A valine in a loop, flanked by a helix and a set of strands, marks the binding site on the target, a peptidase inhibitor I78 family protein from Pseudomonas. The binder is a 117-residue nanobody. All structures and effects on binding are computed, not measured.

Target sequence: MREDGPAHVGPSNFNRKNTMTNEEVLRTLAHLVGTPYAPALKDTIRTLTGRTRVVGPNEMCTREYDVERIQIKAGADLLIQGFDFN

Starting binder: QVQLVESGGGLVQAGGSLRLSCAASGITLSDYIVAWYRQDPGKQRALVARIYLAGNTTYDDSVKGRFTISRDNAKNTVHLQMNSLKPEDTAVYYCNAEDYIYRPNYWGQGTQVTVSS

Numbering is sequential along each chain and follows no antibody scheme. Initially, Tyr52 and Asn56 of the binder's CDR2 meet the target loop at Val33 and Gly34, while Tyr100, Ile101 and Tyr102 of CDR3 lie along the helix. Each candidate carries mutations in the parent, the best binder so far, and is compared with it.

With Y52F+Y100F+I101L in place, the binder is predicted to fall far short of the parent. Two hydroxyls are removed, including that of Tyr100, a residue that hydrogen-bonds to the backbone of target Leu26. The side chain against target Leu26 and Arg27 also changes shape. No reliable pose emerges to show which change matters.

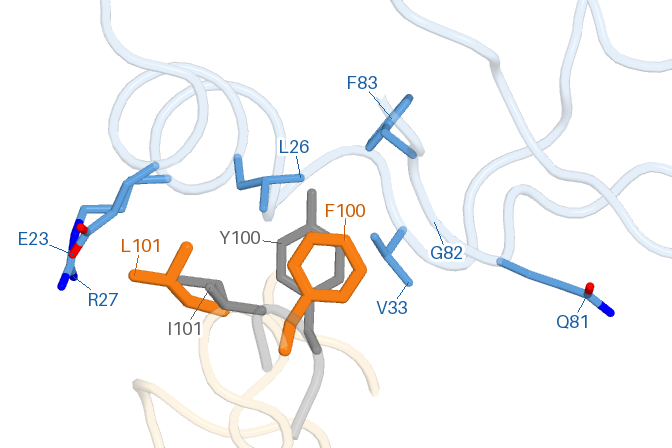
Y100F+I101L near target Leu26, Arg27 and Phe83, with old side chains gray, new ones orange and target residues blue. In every panel, a dashed line is a polar contact in that particular model; the text goes by what most predictions agree on, which may be fewer bonds.

The expectation for I33R+T58P+Y102E is much weaker binding. Binder Tyr102 hydrogen-bonds to target Glu23, which a glutamate may instead repel. Binder positions 33 (CDR1) and 58 (CDR2) only graze the target, but a new charge or a proline could also be disruptive. The candidate cannot be placed with confidence.

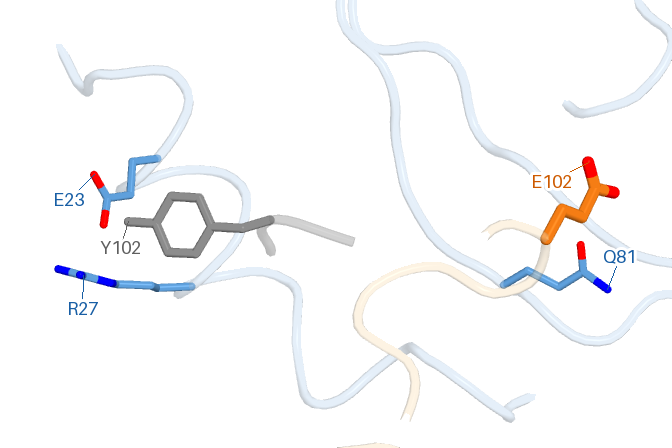
Y102E, laid onto the parent's pose, beside target Glu23 and Arg27.

L53M+Y100W+R103L leaves a far weaker predicted binder, with no dependable pose. Of the three replaced residues, only Tyr100 is closely engaged, sitting among target Leu26, Ala30, Val33 and Phe83. Tryptophan may be too large for that space, although its effect is not isolated.

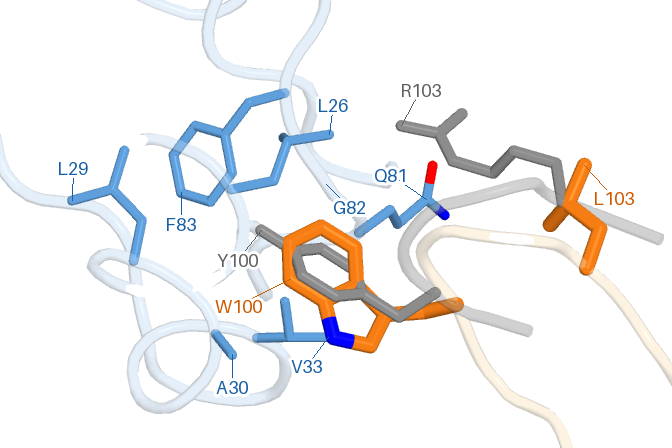
Y100W+R103L with target Leu26, Ala30, Val33 and Phe83.

Predicted affinity following L53F+Y100F+Y102D drops sharply, and the starting design remains the parent. Phenylalanine cannot supply the tyrosine's hydrogen bond to target Leu26, and aspartate puts an acid where the parent meets target Glu23. The pose is uncertain, so both explanations are tentative.

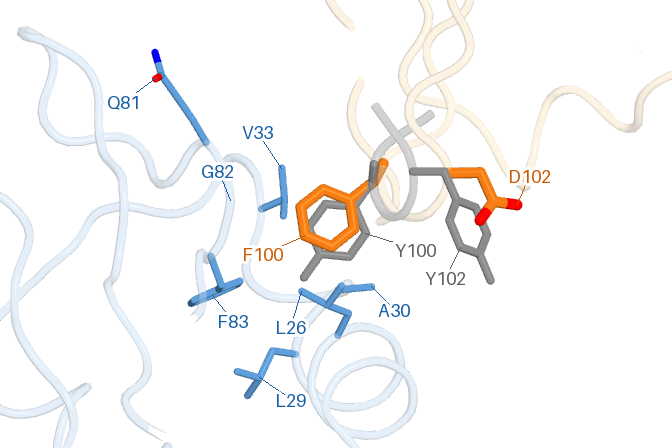
Y100F+Y102D with target Leu26, Ala30 and Val33.

For D31N+A54N+T58S, the computed call is better binding, and this candidate becomes the parent. In CDR2, Ala54 has no lasting contact, whereas Asn54 rests on target Gly34 and hydrogen-bonds to the backbone of Val33 and Gly34. An amide suits the backbone that a glycine leaves accessible, and plausibly contributes to the gain. Binder Asn31 stays out of contact, and Ser58 only brushes target Asp77 and Leu79. Elsewhere, binder Tyr52 gains packing on target Leu79 and Gln81, and Tyr100 on target Gly82.

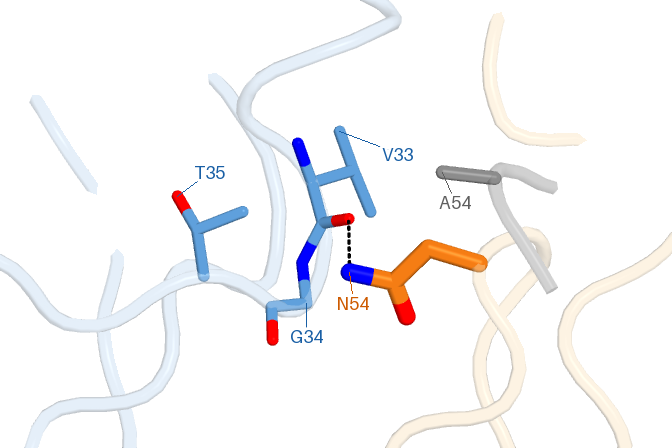
A54N beside target Val33, Gly34 and Thr35.

Put simply, Y100F+R103K+P104L is predicted to tighten binding, and all three CDR3 mutations carry forward. Phe100 keeps target Ala30 and Val33 but gives up the tyrosine's contacts with Leu26, Gly82 and Phe83, so the Leu26 hydrogen bond appears dispensable here. In this parent, Arg103 bonds to the backbone of target Phe83 and forms a salt bridge with Asp84, but lies near the positive Lys73. Lysine keeps both bonds without that close approach, perhaps easing repulsion. Binder Leu104, like the proline, makes no stable contact, while Ile33 now rests against target Val33.

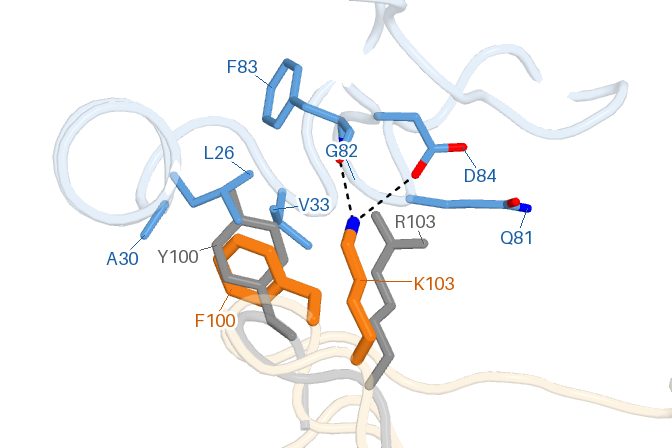
Y100F+R103K with target Ala30, Val33, Phe83 and Asp84.

With I33L+Y102R in place, the modelled binder outperforms the parent and replaces it. Binder Leu33 keeps target Val33 and also reaches Gln81, and binder Ser58 gains a hydrogen bond to target Asp77. Arg102 loses the tyrosine's hydrogen bonds to target Glu23 and Arg27 and sits near the like charge of Arg27. Its contacts do not explain the improvement, which may come from the other changes.

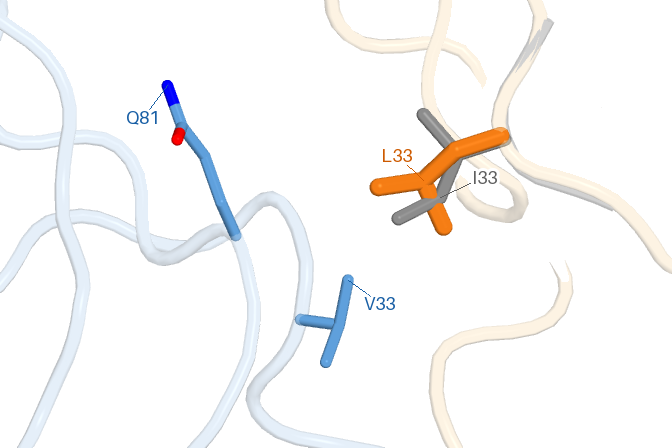
I33L beside target Val33 and Gln81.

I101M is expected to weaken binding greatly and is not kept. Methionine lies against target Leu26 and Arg27 just as isoleucine does, and binder Arg102 moves away from Arg27, so the contacts offer no clear cause. The rigid, β-branched isoleucine may fit the helix better than a flexible chain.

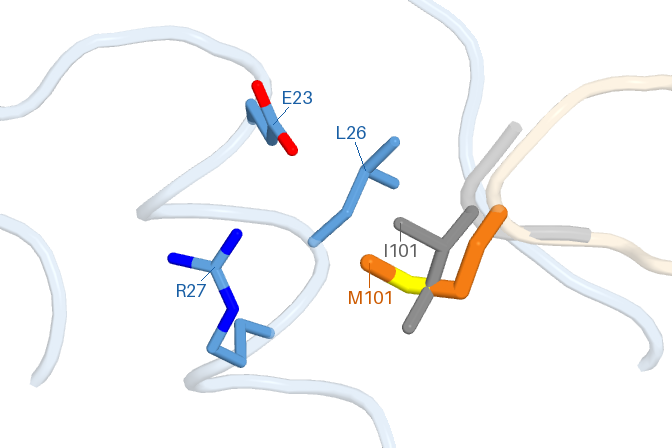
I101M with target Glu23, Leu26 and Arg27.

T57S+F100L+I101L leaves a much weaker binder in the prediction. Ser57 in CDR2 remains peripheral, Leu100 retains target Ala30 and Val33, and Leu101 adds target Glu23 to Leu26 and Arg27. However, binder Lys103 loses its bonds to target Phe83 and Asp84, and Arg102 takes over the salt bridge. The leucines may shift CDR3 into a poorer arrangement.

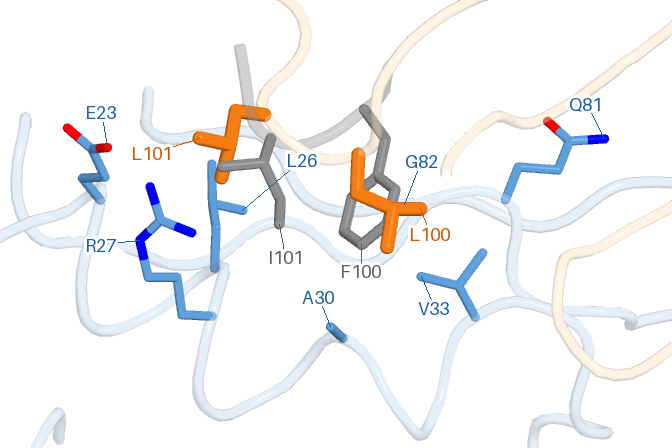
F100L+I101L with target Glu23, Leu26, Arg27, Ala30 and Val33.

Computed affinity following Y52D+R102K decreases steeply, and no convincing pose is found. Binder Tyr52 spans target Val33, Gly34, Leu79 and Gln81, a largely nonpolar patch that a short, charged aspartate is unlikely to cover. The lysine preserves the charge at 102 and seems the milder change.

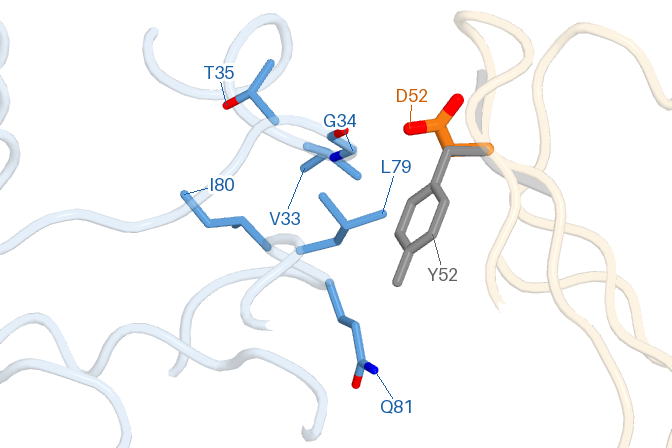
Y52D, laid onto the parent's pose, with target Val33, Gly34, Leu79 and Gln81.

For Y52F+S58Y+R102F, the predicted verdict is far worse binding. Phe52 keeps the tyrosine's packing, and Phe102 trades proximity to target Arg27 for contact with Glu23. Tyr58 leans on target Asp77 without the serine's hydrogen bond. Setting aromatic rings against two acidic residues may be costly.

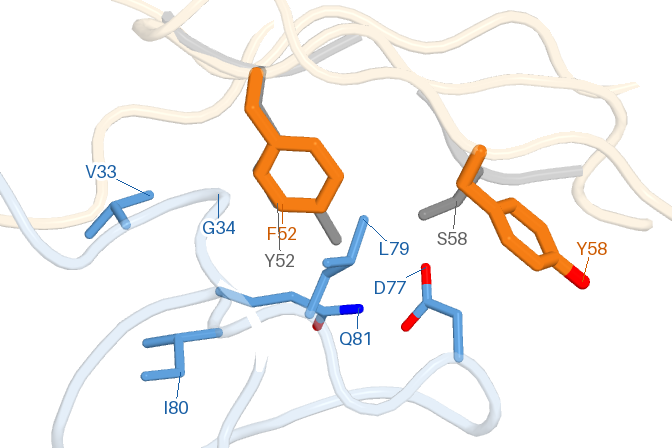
Y52F+S58Y with target Val33, Asp77, Leu79 and Gln81.

In short, R50K+S58A+I101F makes the modelled binder hold far less tightly, with no trustworthy pose. Alanine cannot hydrogen-bond to target Asp77 as serine does, and phenylalanine may crowd target Leu26 and Arg27. Arg50 in CDR2 only skims target Gln81, so its part is unclear.

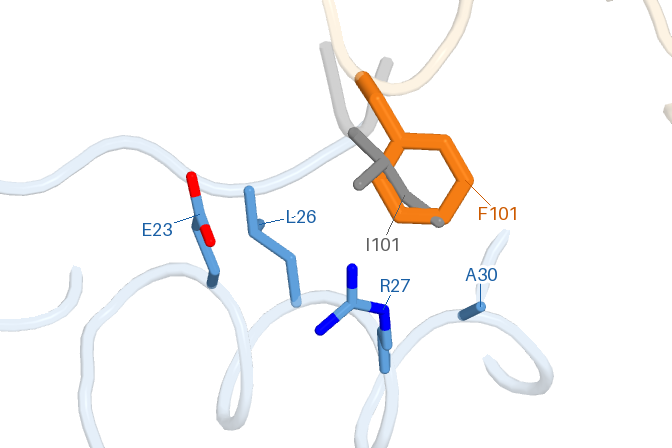
I101F with target Leu26, Arg27 and Ala30.

With N56S+S58K+R102W in place, the binder is predicted to underperform the parent by a wide margin. The mutations replace the residues that hydrogen-bond to target Gly34 and Asp77, and add bulk near Arg27. Lysine could in principle pair with Asp77, but no settled pose supports this.

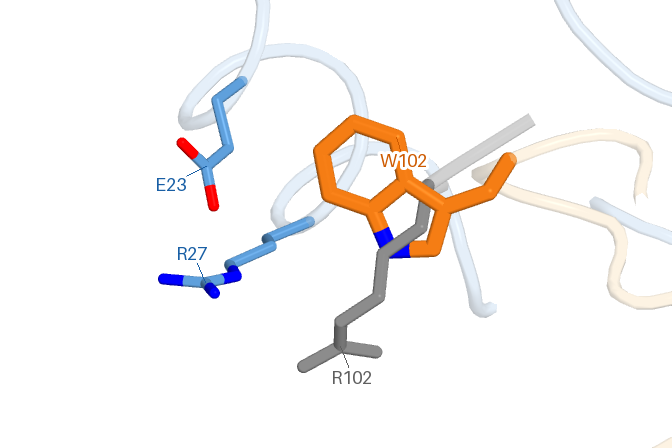
R102W beside target Glu23 and Arg27.

L53P is expected to strengthen binding and is carried forward. Leu53 in CDR2 has no persistent contact, and proline only lightly touches target Val33, but the neighbouring binder Tyr52 gains a hydrogen bond to target Gln81. The benefit is probably indirect, with proline restricting the loop to a shape that presents its neighbours well.

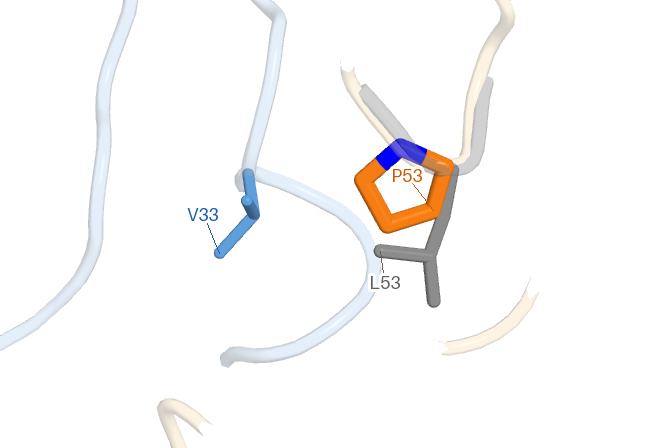
L53P beside target Val33.

N56K+I101L leaves a weaker predicted binder than the new parent. Lys56 lies against target Leu79 and forfeits the asparagine's bond to the Gly34 backbone, while Leu101 keeps target Leu26 but loses Arg27. The bond from binder Ser58 to target Asp77 also disappears. These losses apparently outweigh closer packing by Pro53 and the departure of Lys103 from target Lys73, which it approaches in this parent.

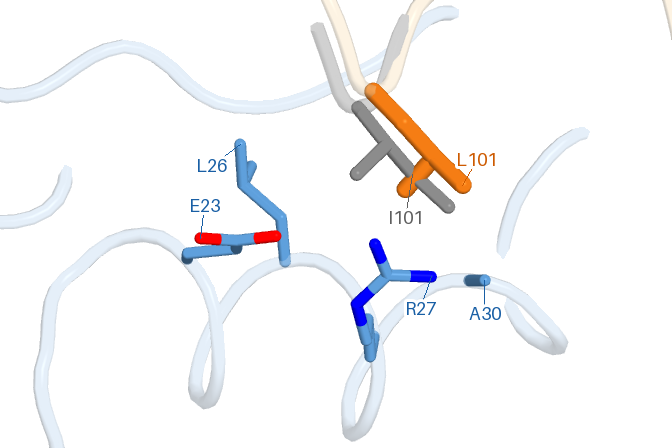
I101L with target Leu26, Arg27 and Ala30.

Predicted affinity following L33F+Y52R+K103R falls markedly, and the pose is unresolved. Arginine at 52 replaces the ring that covers target Val33 and Leu79 and bonds to Gln81, while a larger residue at binder position 33 may crowd the same patch. Arg103 is accommodated in earlier parents, so it is a less likely cause of so large a loss.

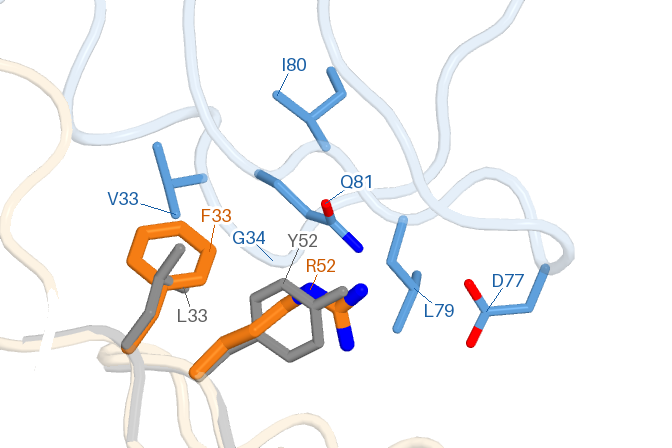
L33F+Y52R, laid onto the parent's pose, with target Val33, Leu79 and Gln81.

For Y52F+I101L, the computed call is worse binding, and the parent stands. Both residues keep their packing partners, but Phe52 lacks the hydrogen bond to target Gln81, and binder Ser58 loses its bond to Asp77. Binder Arg102 and Lys103 move away from like charges, which apparently does not compensate.

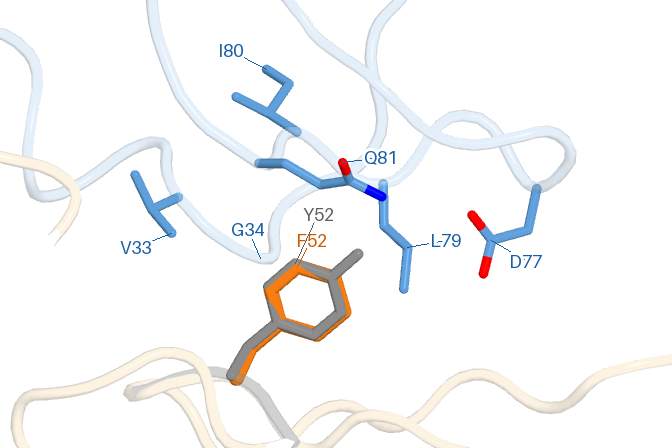
Y52F with target Val33, Gly34, Leu79 and Gln81.

The best design overall is the candidate that introduces L53P. It carries D31N+I33L+L53P+A54N+T58S+Y100F+Y102R+R103K+P104L, has a confidently modelled interface, and is predicted to bind far better than the start.

Final binder: QVQLVESGGGLVQAGGSLRLSCAASGITLSNYLVAWYRQDPGKQRALVARIYPNGNTSYDDSVKGRFTISRDNAKNTVHLQMNSLKPEDTAVYYCNAEDFIRKLNYWGQGTQVTVSS

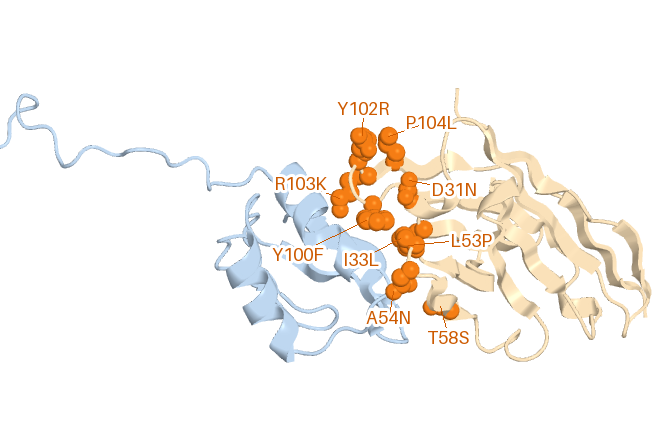
The final complex, with the target pale blue, the binder pale orange and side chains that differ from the start as orange spheres.

The predictions favor a binder that covers target Val33 with nonpolar side chains and surrounds it with hydrogen bonds. Binder Leu33, Tyr52 and Phe100 provide the cover, and the tyrosine also bonds to target Gln81 once proline occupies position 53. Asparagines at 54 and 56 engage the backbone of target Gly34, and a small hydroxyl side chain at 58 reaches Asp77. In CDR3, isoleucine at 101 fits against target Leu26 and Arg27, and lysine at 103 links to Phe83 and Asp84.

The predictions most clearly disfavor methionine at 101. Other warnings rest on combined mutations and are less certain: leucine or phenylalanine at 101, any tested replacement of Tyr52 or Asn56, bulky residues at 58, leucine or tryptophan at 100, and acids at 102, where arginine is tolerated despite the nearby target Arg27.